Student: The target is an mRNA interferase from Pseudomonadota: MLRGEVWWVEFEPAVGSEIRKTRPAVIVSNDAANRNLSRVVVVPVTSSAGRQYPGEAVVTVGGQSSKAMADQIMAADKSRLKTRMGALSKAQMLAVEDAIRVHLALAR

The starting nanobody is: QVQLVESGGGLVQAGDSLRLSCAASGRTSSTTIMGWFRQALGKEREFVAVIIVSAGITYYTDSVKGRFTISRDNAKNTVYLQMNSLKPEDTAVYYCARTDRWIDNPGAPASEYQYWGQGTQVTVSS

The two are predicted to dock like this:
Amino acid sequence: MLRGEVWWVEFEPAVGSEIRKTRPAVIVSNDAANRNLSRVVVVPVTSSAGRQYPGEAVVTVGGQSSKAMADQIMAADKSRLKTRMGALSKAQMLAVEDAIRVHLALAR
Amino acid sequence: QVQLVESGGGLVQAGDSLRLSCAASGRTSSTTIMGWFRQALGKEREFVAVIIVSAGITYYTDSVKGRFTISRDNAKNTVYLQMNSLKPEDTAVYYCARTDRWIDNPGAPASEYQYWGQGTQVTVSS
């Protein structure tokens, strides 16, 4: 599990009826943390069409245009990361980083 | 072109089990989702169960949870629906469906799925 990789991630599924919580997510935590901790930090991806907000970045996942949603950044236990789908390009990772900076009000 | 062929339907009594199979042609990818929809007479086609093929992650509609199990055999490029404790309300034509484009909500409307089988009838008598 390396920074910039995109995985199928099972997000906190609701008991009983919540079947819509699994989606792709990009690993944004640094690789030292990724090696040494039981958790990674991820930014979920949506395939939904619509307006891009400042805390979102356009990325390509599975050959399809998508949005990384920095406003939904979260820690995820490694057991939630099911299957590697690929990795973002350097340019796409820079766009994700910019979306995180905007959403979290971080300096450049 | 992806083709899907269902089998395993039939007439059974309430409480019985059936196993549906769907053989798919063509390669799957990390984005492939396959599963089952059903259509009862006079109703719209509804989501039953799907699997993210690469990850083995499954989703079920509420009325079948605990009774139905979707699984896959990657070597045969086949998905299965094990249907236990069948009820008359499960009577429908069951359709295999596939999409190679990933979807936020795999239980989303049938319109998100690219490929469909011809359907197999399941009839559960009381």

Tutor: Every structure and every effect on binding discussed here is computed, not measured.

Student: The first candidate is I52T. The binder's Ile52, in CDR2, rests against the target's Trp8 and Thr22. Would this swap make binding worse or better?

Tutor: Worse, by prediction, so the starting design stays. Thr52 keeps the contact with Trp8 but loses Thr22, while the binder's Ile57 picks up the target's Glu10. The smaller, more polar threonine probably fills this space less well.

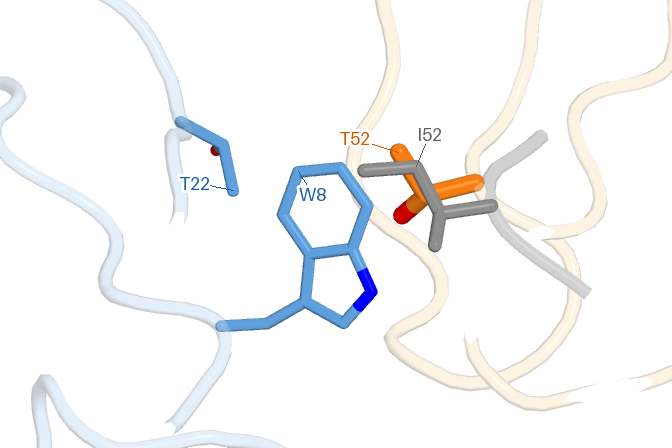
I52T beside target Trp8 and Thr22, with the old side chain gray, the new one orange and the target's residues blue. Dashes in these pictures mark polar contacts in a single prediction; a bond that most other predictions lack is treated as absent in the text.

Student: Imagine W102H. The binder's Trp102, in CDR3, lies against the target's Trp8, Pro24, Val45, Thr46, Ser47, Val61 and Gln64. It also hydrogen-bonds to the backbone of Val61 and, through its own backbone, to Gln64. How would affinity compare?

Tutor: Predicted affinity is far lower, and the swap is dropped. The binder no longer has a reliable placement, so there are no new contacts to read. Histidine is probably too small and polar to replace the broad indole ring.

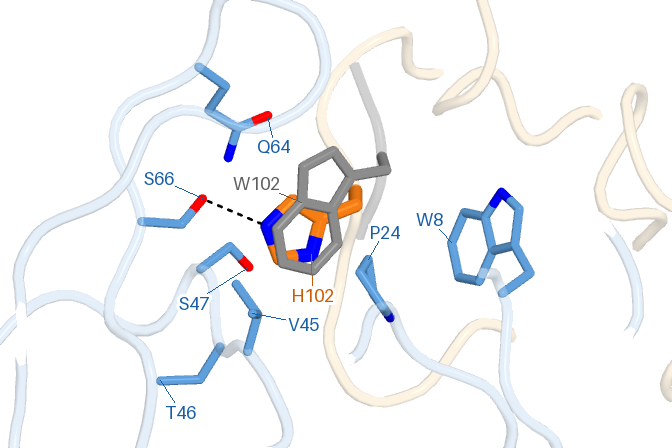
W102H among target residues including Trp8, Pro24, Val45 and Gln64.

Student: Suppose W102R puts arginine into that same pocket. Would the binder be poorer?

Tutor: Yes, far poorer in the prediction, so tryptophan stays. Again the binding geometry is uncertain. Arginine is long, but it would presumably bury a charge among largely nonpolar neighbors.

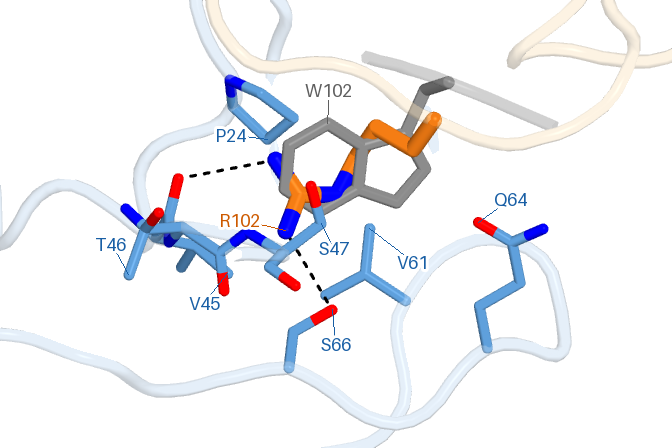
W102R with target Pro24, Val45, Val61 and nearby residues.

Student: The binder's Asn105, in CDR3, has no stable contact with the target. Does N105E compromise recognition?

Tutor: No, predicted recognition is about the same, and the swap is not kept. Glutamate finds no steady partner either, which may be why its charge adds nothing.

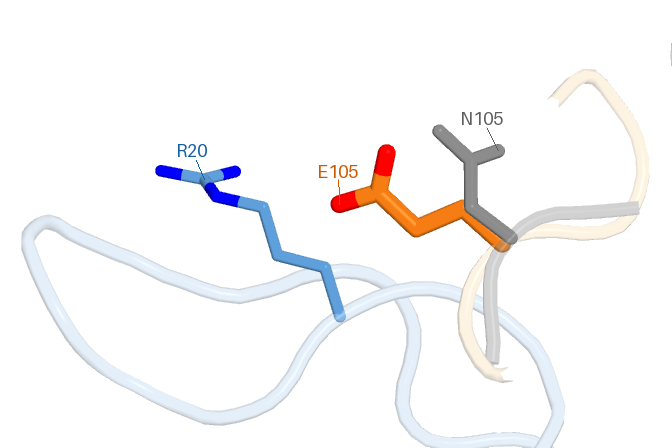
N105E with target Arg20.

Student: The binder's Asp104, in CDR3, forms a salt bridge with the target's Arg23 and hydrogen bonds with Thr46, Ser47 and Ser48. Is binding enhanced by D104Y?

Tutor: No, it is predicted to diminish, so aspartate stays. Tyr104 hydrogen-bonds to Arg23 and leans on Arg23 and Thr46, but the salt bridge and the other hydrogen bonds disappear. A compact carboxylate seems better suited to an arginine next to a cluster of hydroxyl groups.

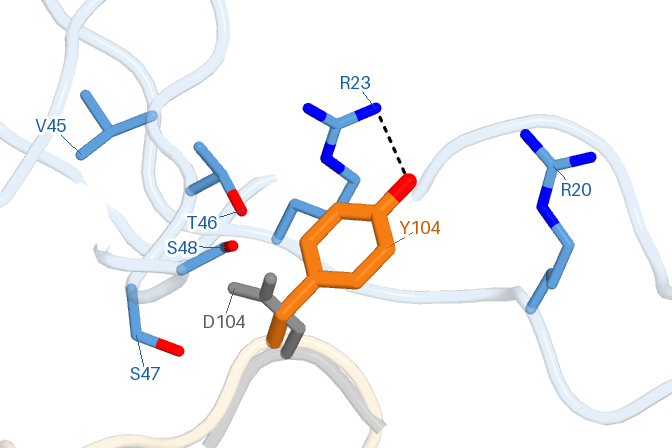
D104Y near target Arg23, Thr46, Ser47 and Ser48.

Student: The binder's Ile103, also in CDR3, only grazes the target's Ser47. Hypothetically, would I103M make binding worse or better?

Tutor: Better, by prediction, and this becomes the best design so far. Met103 still only grazes Ser47, but the neighboring Trp102 gains contact with the target's Ser66. The flexible, unbranched methionine may let the loop settle differently, though its own contacts don't explain the gain.

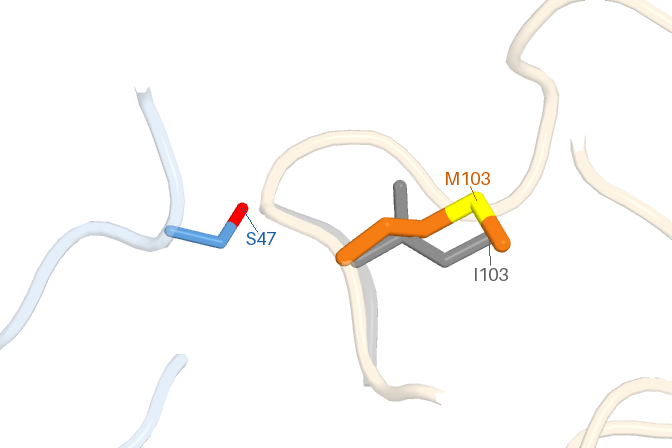
I103M beside target Ser47.

Student: Imagine adding only D100E to that design. The binder's Asp100, in CDR3, just brushes the target's Gln64. How would affinity compare?

Tutor: Computed affinity is comparable, and Asp100 stays. Glutamate also just brushes Gln64, so the same charge on a longer arm apparently reaches nothing useful.

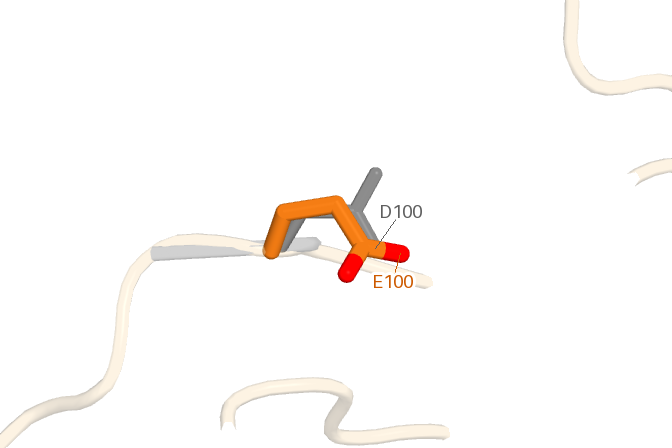
D100E, with no target residue close enough to be drawn.

Student: Suppose S54E+W102M is present. The binder's Ser54, in CDR2, hydrogen-bonds through its backbone to the target's Thr83, and Trp102 fills its pocket. Would the binder be poorer?

Tutor: Yes, it is predicted to be far poorer, and neither swap is kept. No trustworthy arrangement of the complex emerges. Losing the indole is a plausible cause, given the earlier swaps there, but Glu54 may contribute too.

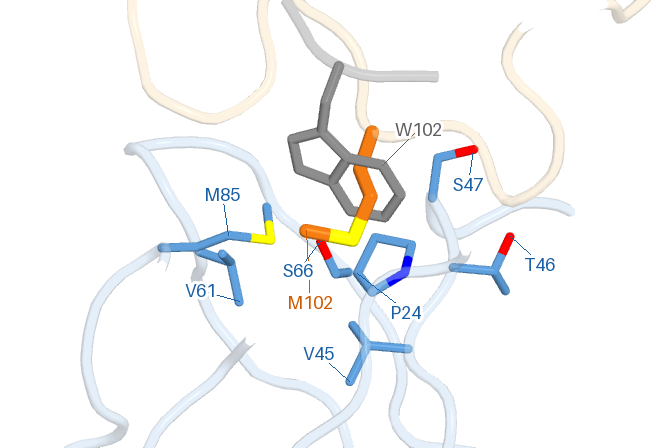
W102M among target residues including Pro24, Val45, Val61 and Met85.

Student: W102V+D104Y replaces both the binder's pocket tryptophan and its aspartate paired with the target's Arg23. Does it compromise recognition?

Tutor: Yes, modelled recognition suffers, and the pair is dropped. Val102 touches the target's Pro24, Val45, Thr46 and Ser66, but not Trp8, Ser47, Val61 or Gln64. Tyr104 hydrogen-bonds to the target's Arg23 and Gln72 and reaches Met69, without a salt bridge. Elsewhere, the binder's Thr31 gains contact with Val61, while its Ser54 loses the bond to Thr83 and its Arg101 comes away from Gln64. The new contacts apparently cannot repay the losses.

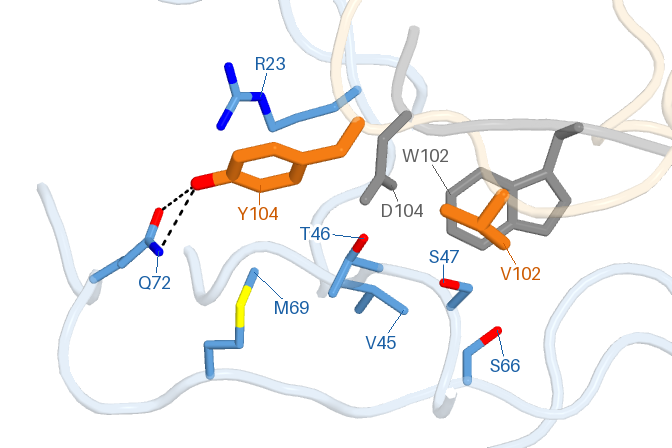
W102V+D104Y with target residues including Arg23, Val45, Ser66, Met69 and Gln72.

Student: With Met103 in place, the binder's Asn105 lightly brushes the target's Lys21. Is binding enhanced by N105E in this setting?

Tutor: No, predicted binding is essentially unaltered, so Asn105 stays. Glu105 remains at the fringe of Lys21 and forms no salt bridge. Opposite charges can be near each other without pairing.

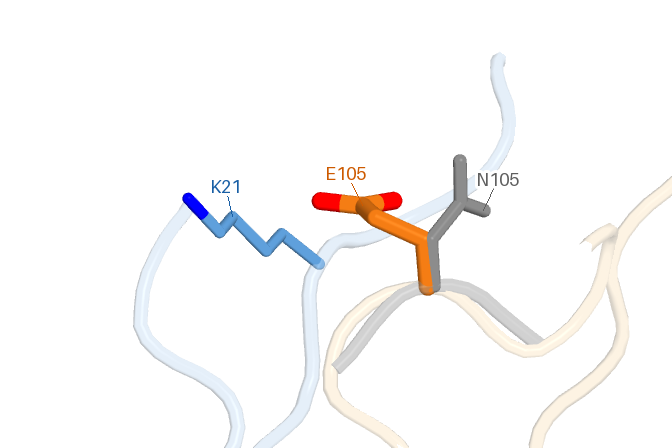
N105E beside target Lys21.

Student: In CDR1, the binder's Ser30 rests on the target's Met85 and hydrogen-bonds through its backbone to Trp8. Its neighbor Thr31 skims the target's Gly62 and Met85. Would S30V+T31A make binding worse or better?

Tutor: Neither, by prediction, and the pair is not kept. Val30 preserves the serine's contacts, probably because a backbone bond needs no hydroxyl. Ala31 skims the same residues as before plus Trp8, and the binder's Arg101 loses contact with the target's Gln64.

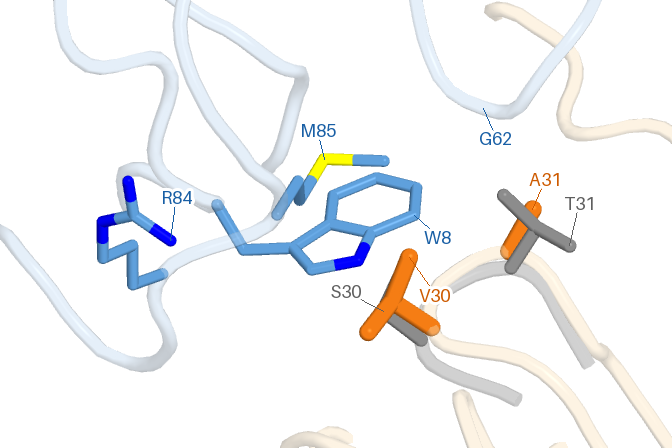
S30V+T31A with target Trp8, Gly62, Arg84 and Met85.

Student: Imagine I57M alone. The binder's Ile57, in CDR2, sits against the target's Thr22 and Lys82. How would affinity compare?

Tutor: Expected affinity is roughly unchanged, so Ile57 stays. Methionine keeps those contacts and extends to the target's Glu10. Laying a nonpolar chain beside a charged residue may simply be worth little.

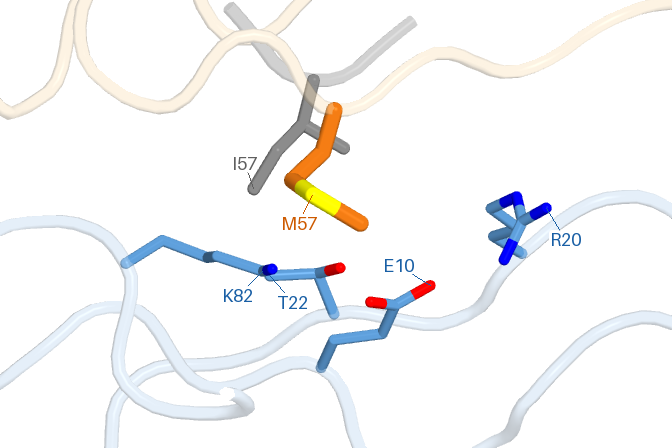
I57M with target Glu10, Arg20, Thr22 and Lys82.

Student: Suppose D104S removes the binder's carboxylate from the target's Arg23, Thr46, Ser47 and Ser48. Would the binder be poorer?

Tutor: Yes, poorer as modelled, and the swap is dropped. Serine still hydrogen-bonds to Thr46 and Ser47, but loses the salt bridge, the bond to Ser48 and the close packing. Together with the tyrosine result, this suggests that neutral hydrogen bonds cannot replace the charge.

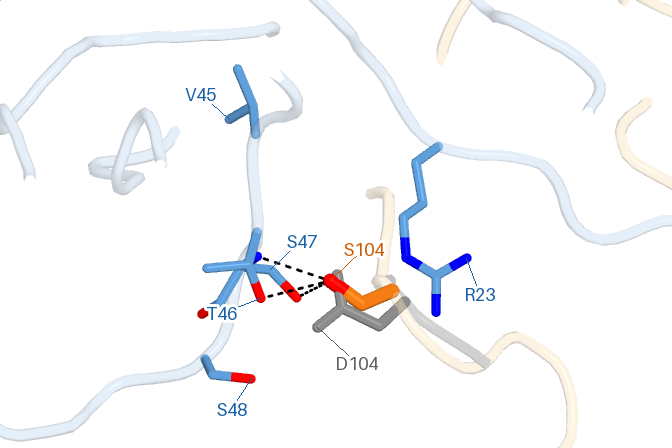
D104S near target Arg23, Thr46, Ser47 and Ser48.

Student: I57V+W102Y shortens the binder's side chain on the target's Thr22 and Lys82, and changes the ring in the pocket by Trp8 and Val61. Does it compromise recognition?

Tutor: Yes, predicted recognition is weaker, and neither swap is kept. Val57 holds Thr22 but loses Lys82. Tyr102 fills much of the pocket and hydrogen-bonds to the target's Ser66 and the backbones of Thr46 and Ser47, yet loses Val45 and the bond to Val61. The binder's Arg101 also leaves the target's Gln64. Either swap could be responsible.

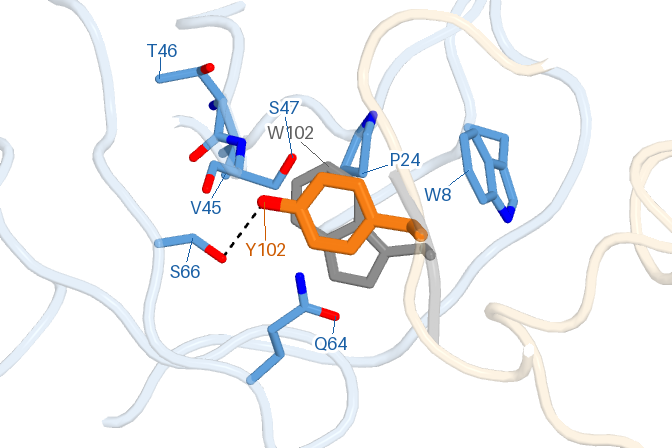
W102Y among target residues including Trp8, Thr46, Ser47 and Ser66.

Student: S54A+D104P changes the binder's serine bonded to the target's Thr83 and its aspartate paired with Arg23. Is binding enhanced?

Tutor: No, computed binding is greatly diminished, and both are dropped. Ala54 hardly reaches Thr83, and Pro104 only skims the target's Thr22, Arg23, Thr46 and Ser47. The binder's Trp102 also loses contact with Ser47 and Ser66. Proline has neither a charge nor a backbone NH and may distort the loop, though its effect cannot be separated from the alanine's.

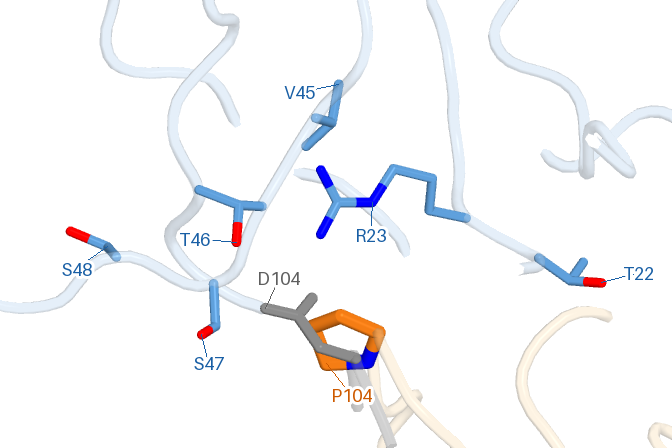
D104P with target residues including Thr22, Arg23, Thr46 and Ser47.

Student: The binder's Tyr59, in CDR2, hydrogen-bonds to the backbone of the target's Thr22. Hypothetically, would Y59D make binding worse or better?

Tutor: Neither, in the prediction, so Tyr59 stays. Asp59 gives up that bond and forms a salt bridge with the target's Lys21, which looks like an even trade.

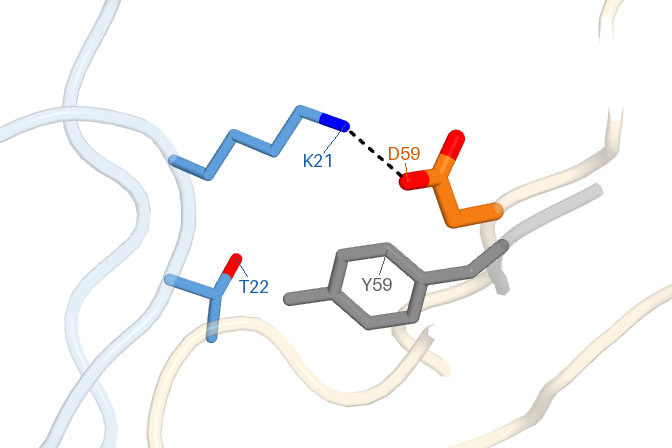
Y59D beside target Lys21 and Thr22.

Student: Imagine S54P+D104S, again at the binder positions facing the target's Thr83 and Arg23. How would affinity compare with the best design so far?

Tutor: Predicted affinity is far lower, and the pair is discarded. The binder cannot be placed with confidence. D104S alone costs less, which suggests that Pro54 adds harm, perhaps by constraining the backbone that bonds to Thr83.

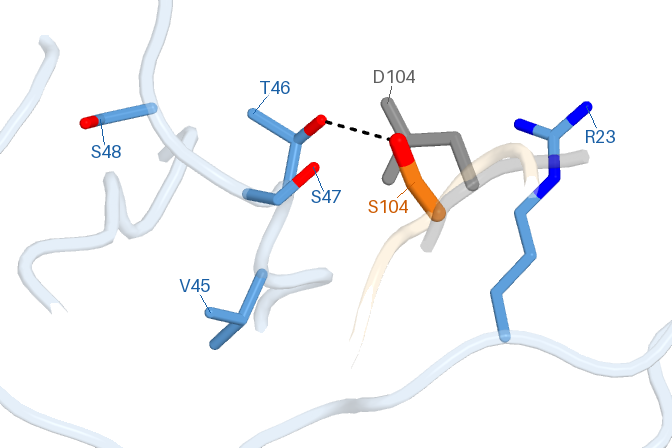
D104S with target Arg23, Val45, Thr46, Ser47 and Ser48.

Student: Suppose S30V+N105D is present. The binder's Ser30 contacts the target's Trp8 and Met85, and its Asn105 just brushes Lys21. Would the binder be poorer?

Tutor: No, it is predicted to be better, and this becomes the best design so far. Val30 keeps the backbone bond to Trp8 and the contact with Met85, while Asp105 settles against Lys21 in a salt bridge. That bridge is a plausible reason, with aspartate perhaps placing its charge better than the longer glutamate. Neither swap appears alone, though, so the credit belongs to the pair.

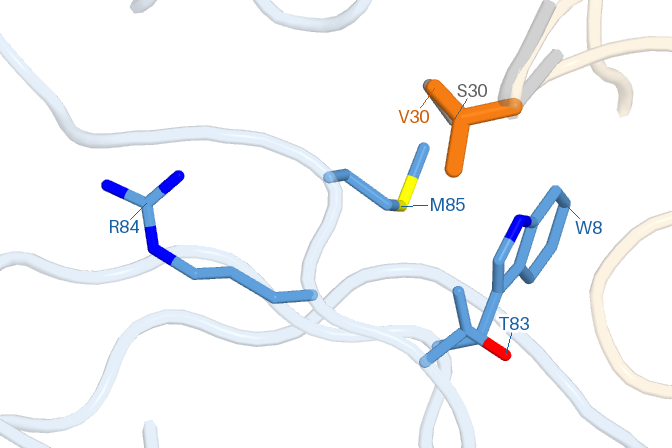
S30V with target Trp8, Thr83, Arg84 and Met85.

Student: The binder's Ile57 still lies against the target's Thr22 and Lys82. Is binding enhanced by I57T?

Tutor: Yes, predicted binding is enhanced, and the swap is kept. Thr57 loses Lys82 but stays against Thr22 and now hydrogen-bonds to it. The binder's Ser54 gains packing against the target's Thr83, while its Tyr59 loses a bond to the side chain of Thr22. Threonine probably suits this spot because it offers a hydroxyl as well as a small packing surface, which isoleucine, methionine and valine cannot.

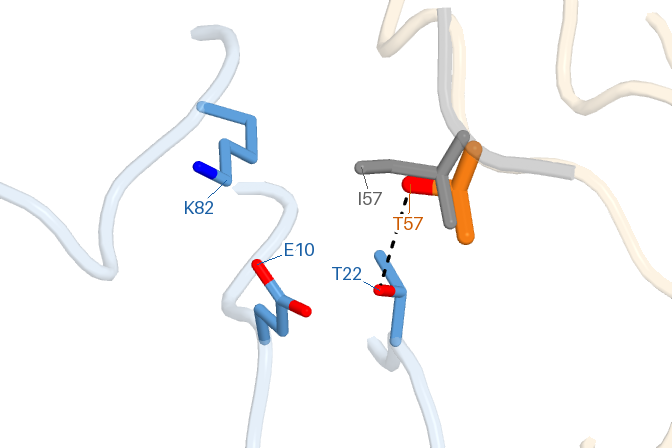
I57T with target Glu10, Thr22 and Lys82.

Student: Which design is best overall?

Tutor: The one carrying S30V+I57T+I103M+N105D. It is predicted to bind far better than the start, with a confidently modelled interface. Its sequence is: QVQLVESGGGLVQAGDSLRLSCAASGRTSVTTIMGWFRQALGKEREFVAVIIVSAGTTYYTDSVKGRFTISRDNAKNTVYLQMNSLKPEDTAVYYCARTDRWMDDPGAPASEYQYWGQGTQVTVSS

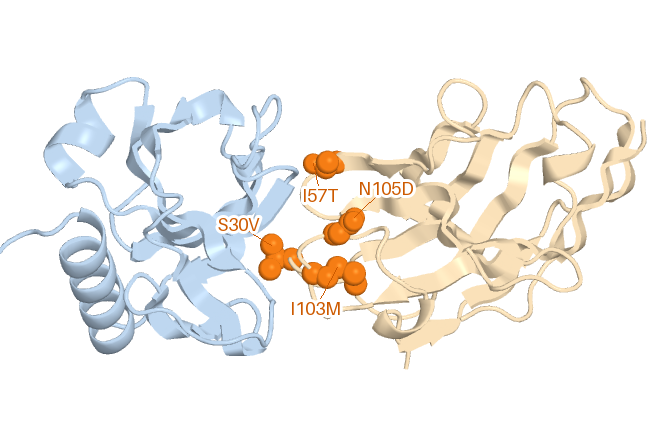
The whole final complex, with the target pale blue, the binder pale orange and the side chains that differ from the start as orange spheres.

Student: What does this target want from a binder?

Tutor: The predictions favor a CDR3 anchored by Trp102 and Asp104. Tryptophan supplies a broad ring and a hydrogen bond for the pocket lined by the target's Trp8, Pro24, Val45 and Val61. Aspartate supplies a compact negative charge for the target's Arg23 and the hydroxyls nearby. Methionine is favored between them, and Asp105, introduced together with Val30, pairs with the target's Lys21.

In CDR2, they favor nonpolar Ile52 against the target's Trp8 and Thr22, and a small hydroxyl-bearing residue, threonine, at binder position 57. Binder positions 30 and 54 contribute backbone hydrogen bonds, while positions 31, 59 and 100 tolerate the swaps tried.

The predictions argue against replacing Trp102, removing the charge of Asp104 or making Ile52 smaller and more polar. Ser54 is also best left alone, and proline there looks especially risky, although every swap at that position comes paired with another.